Student: The site on this target, a DUF2384 domain-containing protein from Sphingomonas, has a tryptophan jutting from a helix. What faces it?

The target sequence is MAPATGKPMAGKRFSRFKPAMPREEAARQGVIAGAAWSVFQDRDAVMAFLNTHRDDLGGRPLDIAIASDDGLRTVRDVLATLPV

The starting minibinder, 85 residues long, is QSISKKIKKALKKLIKQLKKQAKKLDEDSYEEVEAFEEEFEEALKGEDDAHELLGIAFQFMMQASPSFAKIFRKEFEVIFEFAKQ

A model of the two together, with the target as the first chain:
């Protein structure tokens, strides 16, 4: 049970840098982040792309890319079609 | 592997620069960044797969302020250039 008080615990109990996901999904996250970076070269643009729902993908690019190798390939293909 | 070592080195440099900025503000901000750094180093511990290290770098980028990311854009560029390989 997570603490409900307003007093923060020192050193927080869970690392915010270790994703709560399988190792393969974490690796795909790194791959798609790097691919998006190679297109946009801007942190805000990368975040906007990865987190904005697209009808052609049926979801957020980040979610689609991390879910499967096919999803990763599909999102990479979308990135390849974008104007640079 | 040389690529994963380079990614770790770049990430450690970025967190050191964040500490430097926090120290200019006040002691409470510096202490908060020290706790952040401890979590970050723990996340890197034992990780030697380049793709997973890029995932950690992504989490760091998401949690960095936009102004920090803009100031250190070249450092992030170096880290993510390895994904082109």
């Amino acid at each position: 049970m997570a603490p409900a008080t307003g007093k923060p615990m020192a050193g927080k109990r869970f690392s915010r840098f270790k994703p709560a996901m399988p190792r393969e999904e974490a690796a795909r996250q790194g791959v798609i982040a790097g691919a998006a970076w190679s297109v946009f070269q801007d942190r805000d643009a990368v975040m906007a792309f990865l987190n904005t729902h697209r009808d052609d993908l049926g979801g957020r690019p980040l979610d689609i890319a991390i879910a499967s190798d096919d999803g990763l390939r599909t999102v990479r293909d979308v990135l390849a079609t974008l104007p640079v | 592997q040389s690529i994963s070592k380079k990614i770790k080195k770049a990430l450690k440099k970025l967190i050191k620069q964040l500490k430097k900025q926090a120290k200019k503000l006040d002691e409470d901000s510096y202490e908060e960044v020290e706790a952040f750094e401890e979590e970050f180093e723990e996340a890197l511990k034992g990780e030697d797969d380049a793709h997973e290290l890029l995932g950690i770098a992504f989490q760091f980028m998401m949690q960095a302020s936009p102004s920090f990311a803009k100031i250190f854009r070249k450092e992030f560029e170096v880290i993510f250039e390895f994904a082109k390989q």

Tutor: The binder's helix 4 lies against that tryptophan, W37. Helix 3 sets F58 in a largely hydrophobic patch of the target, and helix 2 covers the target's loop around F17. Every structure and outcome we discuss is computed, not measured. Each step is compared with the baseline, the best design so far.

Student: What does M62E do?

Tutor: It is predicted to impair binding. In helix 3, M62 packs against the target's M47 and hydrogen-bonds to R43 through its backbone. The glutamate variant has no reliable placement, so the cause is unclear, and the baseline stays.

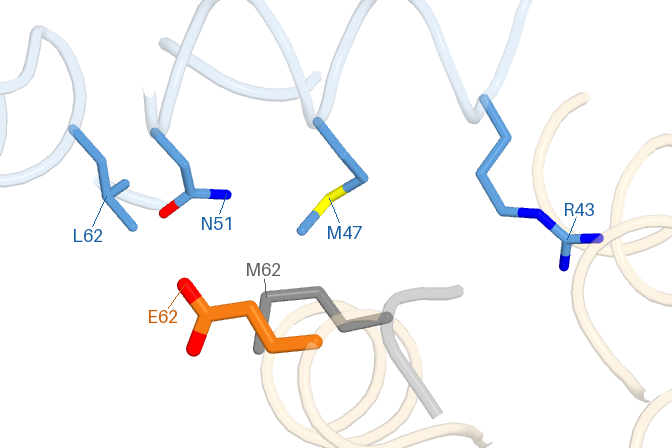
M62E near the target's R43, M47 and N51, with the old side chain gray, the new one orange and target residues blue. Dashes in these pictures mark polar contacts in a single prediction; the description keeps to bonds found in a majority of the models.

Student: And A43E+F58H?

Tutor: The pair is predicted to bind worse and is dropped. The binder's A43, in helix 2, touches the target's F17 and K18, while F58 nestles among Q29, A33, M47, L50 and L62. Both greasy contacts may resist polar replacements, but with no dependable pose, neither substitution can be singled out.

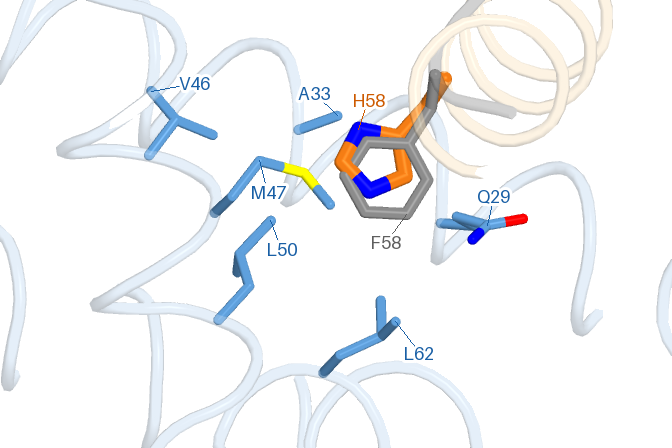
F58H among the target's Q29, A33, M47, L50 and L62.

Student: What about A43G alone?

Tutor: Predicted binding is worse, so alanine stays. Glycine removes the methyl group resting on the target's F17 and K18, and it tends to loosen helices. Either could explain why the variant's position is uncertain.

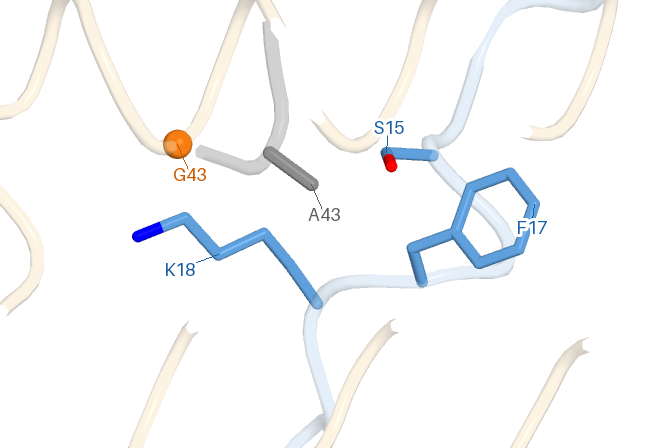
A43G, laid onto the earlier pose, beside the target's S15, F17 and K18.

Student: How does A69V fare?

Tutor: It is predicted to improve binding and becomes the baseline. Alanine in helix 4 touches only the target's R43, whereas valine also reaches W37, plausibly filling space beside the ring. New contacts appear near the target's N-terminus too.

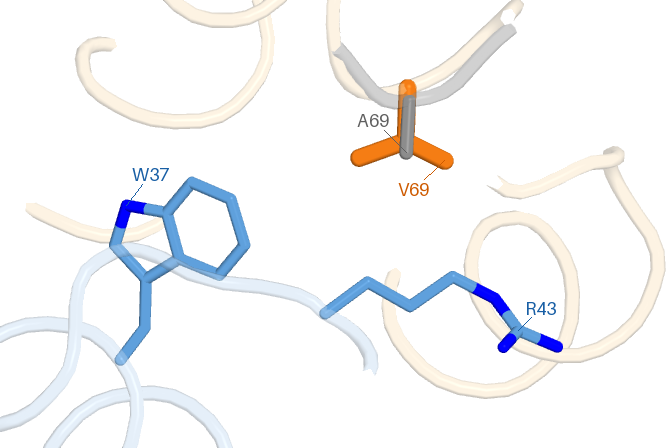
A69V by the target's W37 and R43, with the old binder laid onto the new pose.

Student: What happens with F58Y?

Tutor: This variant is predicted to bind better and is carried forward. Tyrosine keeps the ring against the target's Q29, A33 and L50 but leaves M47. The binder shifts, giving up the N-terminal contacts while its F36 and E39 engage the target's R16. The hydroxyl shows no hydrogen bond, so the benefit may lie in the new seating.

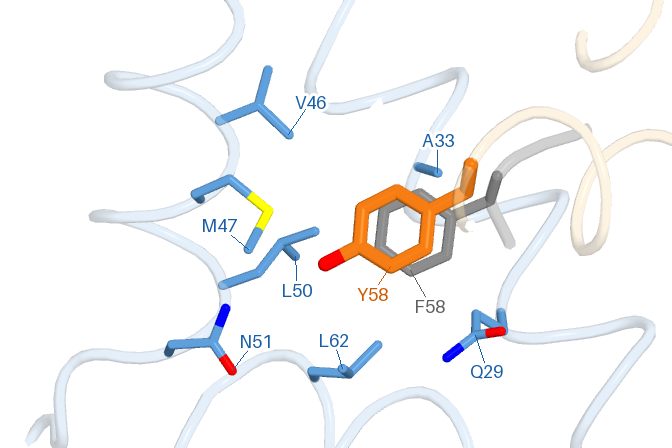
F58Y among the target's Q29, A33, M47 and L50.

Student: And A64I+F80Q?

Tutor: Together they are predicted to impair binding severely and are discarded. The backbone of A64, in a loop, bonds to the target's R43, and F80 in helix 4 covers A33, G34 and W37. Crowding the loop or losing the ring could be responsible, but no credible complex emerges to tell us.

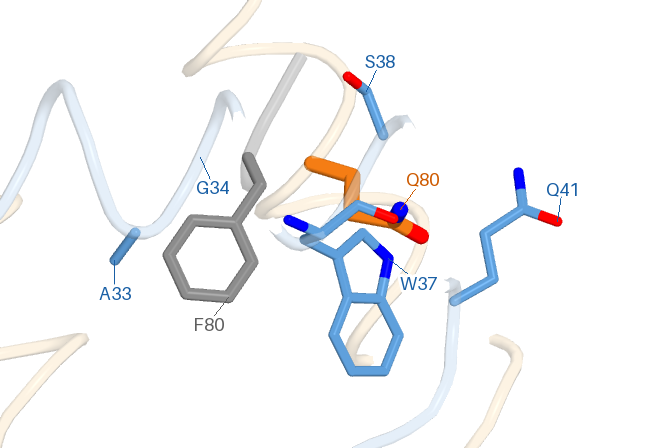
F80Q, laid onto the earlier pose, near the target's A33, G34 and W37.

Student: What does D49S do?

Tutor: It is predicted to bind far worse, with no settled pose, so aspartate remains. This loop residue only grazes the target's A27, and the contacts don't explain the drop.

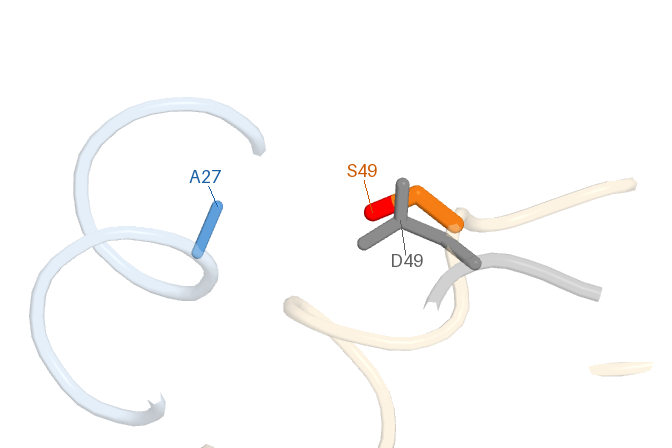
D49S near the target's A27.

Student: What about M62E on the present baseline?

Tutor: Predicted binding is essentially unchanged, and methionine stays. Glutamate still packs on the target's M47 but loses the backbone bond to R43. The binder shifts, trading contacts at R16 and F17 for others at P8 and M9, perhaps an even exchange.

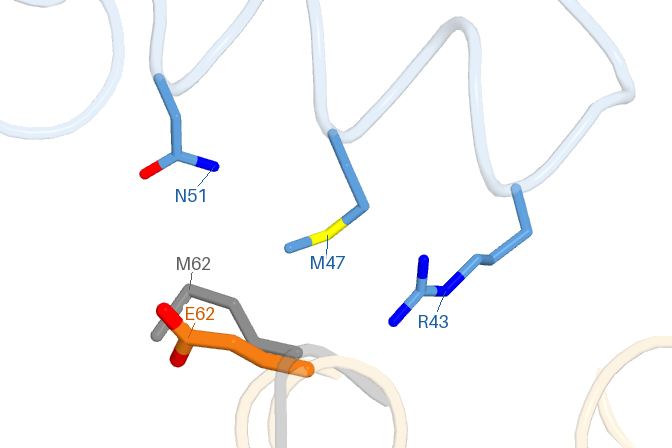
M62E by the target's R43, M47 and N51, with the old binder laid onto the new pose.

Student: How does H51D+E52Q+R73E+E77S turn out?

Tutor: The set is predicted to improve binding, and all four enter the baseline. In helix 3, D51 keeps histidine's contacts with the target's A27 and V31, while Q52 leaves A27 and bonds to the backbone of R23. In helix 4, the old residues merely brush the target's W37 and Q41. Now E73 packs on W37 and the short S77 hydrogen-bonds to both. That closer fit may help, though no single substitution can take the credit.

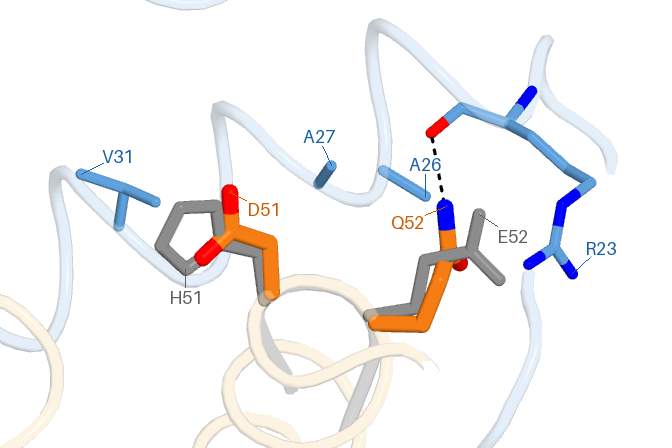
H51D and E52Q beside the target's R23, A26, A27 and V31.

Student: And E47G?

Tutor: Binding is predicted to be much worse, so it is rejected. This loop glutamate forms salt bridges with the target's K18 and R23, while glycine hardly reaches R23. The binder shifts and parts of helix 2 leave R16 and F17, suggesting that the bridges hold this end in place.

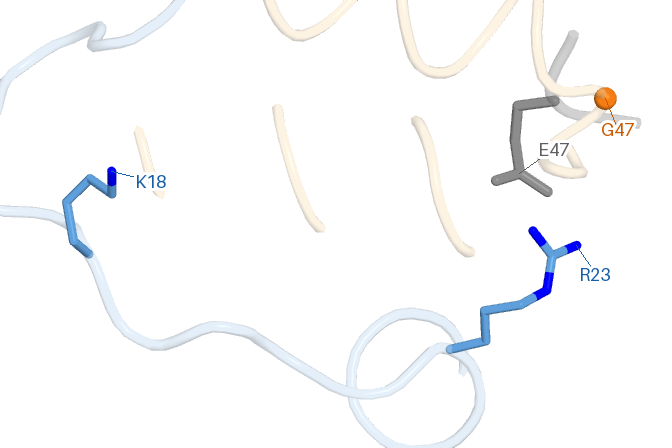
E47G near the target's K18 and R23.

Student: What comes of Q63L+A64V+S65N+V69L?

Tutor: A large loss in predicted binding, and none is kept. Q63, ending helix 3, hydrogen-bonds to the target's R16, whereas leucine meets A10 and F17. Loop position 64 loses its backbone bond to R43, and position 65 turns from brushing R43 to bonding with K7 and P8. L69 touches R43 instead of W37. Contacts with the probably flexible N-terminus seem a poor substitute for those lost.

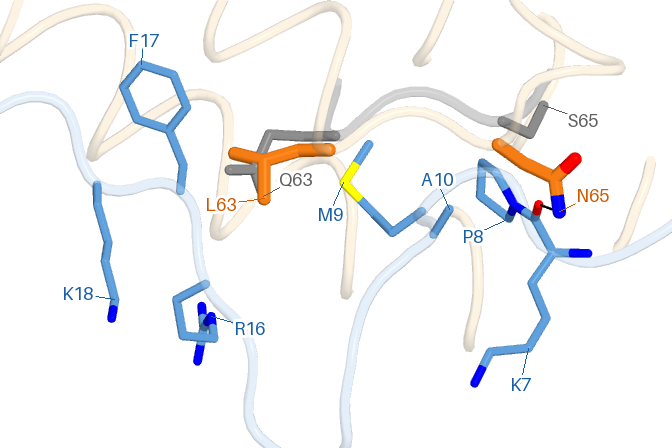
Q63L and S65N near the target's K7, P8, A10, R16 and F17, with the old binder laid onto the new pose.

Student: What about D48A+M62E?

Tutor: This pair is predicted to bind better and becomes the baseline. Loop residue 48 goes from no steady contact to skimming the target's R23. E62 gives up the backbone bond to R43, keeps M47 and hydrogen-bonds to N51, which methionine does poorly. The pose shifts, bringing the binder's M61 onto M47 and E73 onto R43. Since M62E alone makes no difference on the preceding baseline, D48A appears to matter, by itself or in combination.

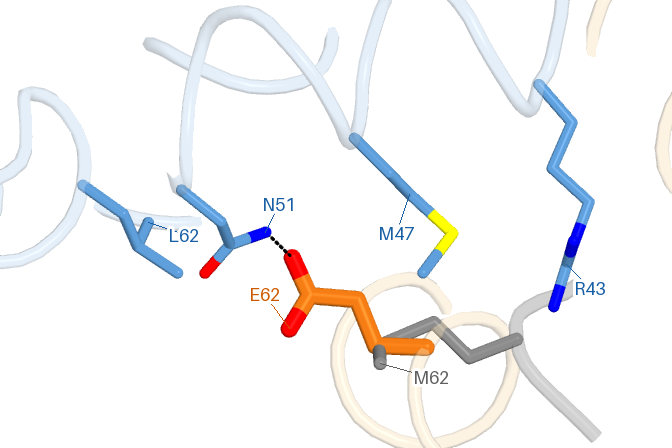
M62E beside the target's R43, M47 and N51.

Student: And A35Y+E62I+F76L+F80M?

Tutor: They are predicted to impair binding greatly, so the baseline holds. A35 in helix 2 has no steady partner, but isoleucine cannot repeat E62's bond to the target's N51, and both phenylalanines lie on W37. Losing those rings is a plausible cause, though the variant cannot be placed reliably.

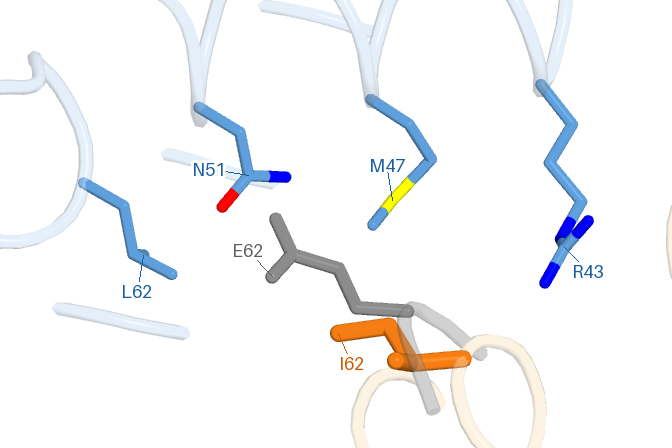
E62I near the target's R43, M47 and N51.

Student: What does Q52E do?

Tutor: Restoring the glutamate is predicted to improve binding, and it is kept. Glutamine packs on the target's R23, A26 and A27. Glutamate leaves A26 but adds a salt bridge to R23, and the binder's S77 regains its bond to W37. With side chains so alike in size, charge is the likely advantage.

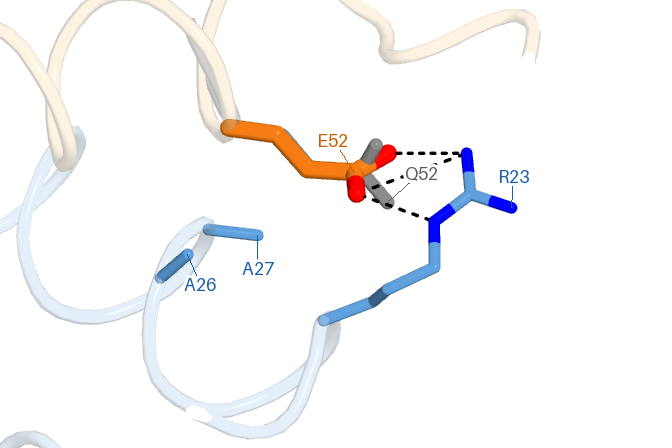
Q52E beside the target's R23, A26 and A27.

Student: How about F36L+E47R+E62Y+F80V?

Tutor: That variant is predicted to bind far worse and is set aside. It removes the rings of F36, on the target's F17, and F80, on A33, G34 and W37. It also replaces the partner of N51 and puts a positive charge where E47's backbone bonds to R23. Without a trustworthy pose, the blame cannot be divided.

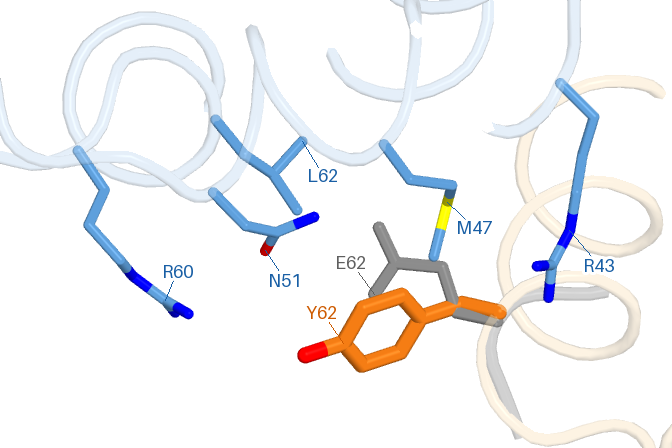
E62Y near the target's R43, M47 and N51.

Student: And E73I?

Tutor: Predicted binding falls sharply, so glutamate stays. E73 packs on the target's W37 and R43 and hydrogen-bonds to the R43 backbone, while isoleucine scarcely touches R43. Reach and hydrogen bonding apparently outweigh any repulsion from the target's nearby D42.

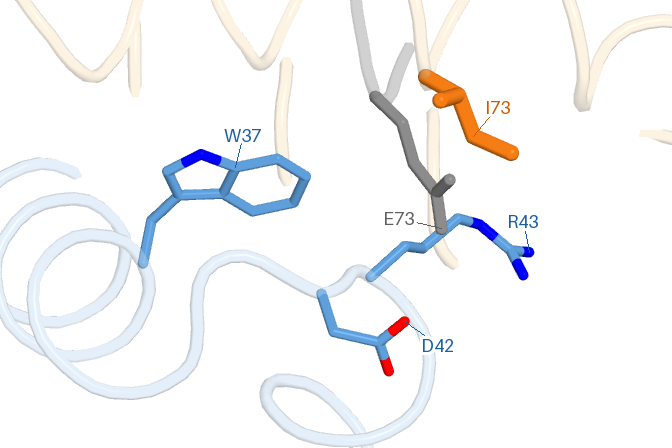
E73I among the target's W37, D42 and R43.

Student: What does F80V do alone?

Tutor: It is predicted to impair binding heavily and is not kept. Valine touches the target's G34, W37 and S38 but loses A33. Elsewhere, the binder's I56 and F60 leave F17, and E73 loses its bond to R43. Glycine and alanine leave a shallow hollow on the target helix, which a broad ring probably fills better.

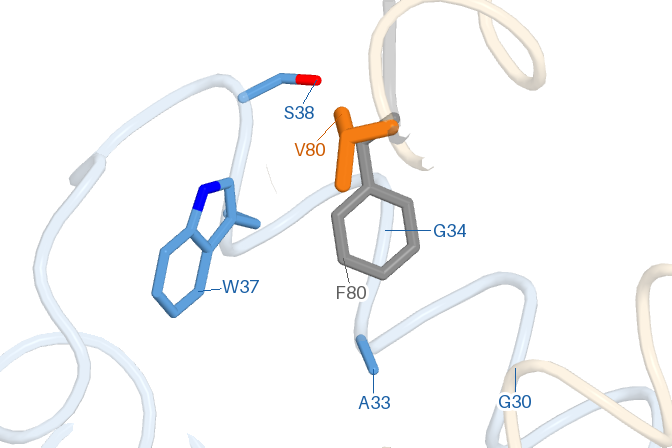
F80V against the target's A33, G34, W37 and S38.

Student: What about D49S on this baseline?

Tutor: It is predicted to bind about as well, so nothing changes. Aspartate has no steady contact here and serine only brushes the target's R23, although helix 3 loses contacts with F17. Its earlier penalty seems to depend on the surrounding design.

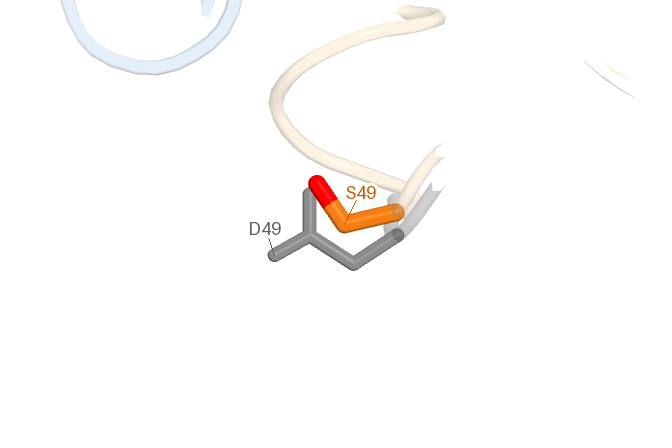
D49S, with no target residue close enough to draw.

Student: Which design comes out best?

Tutor: The one carrying D48A+H51D+F58Y+M62E+A69V+R73E+E77S. It is predicted to bind far better than the start, with a confidently modelled interface.

Its sequence is QSISKKIKKALKKLIKQLKKQAKKLDEDSYEEVEAFEEEFEEALKGEADADELLGIAYQFMEQASPSFVKIFEKEFSVIFEFAKQ

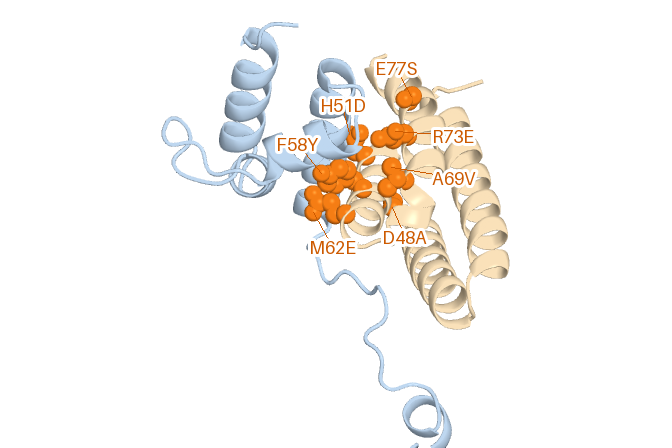
The final complex, with the target pale blue, the binder pale orange and side chains that differ from the start as orange spheres.

Student: So what does this target want from a binder?

Tutor: The predictions favor aromatic rings on its helical face: tyrosine at binder position 58 against the target's Q29, A33 and L50, and phenylalanine at 80 over A33, G34 and W37. Around the target's W37 and R43, they favor valine at 69 and a long, hydrogen-bonding glutamate at 73, accompanied by F76 and S77. The target's F17 is covered by the binder's F36, I56 and F60, and its R23 suits glutamates at 47 and 52. Glutamate at 62 can reach the target's N51, but the gain appears only alongside D48A.

They disfavor shrinking the ring at 80, isoleucine at 73, and glycine at 43 or 47. Substitutions at 49 and 62 fare differently on different baselines, so their outcomes should not be assumed to transfer.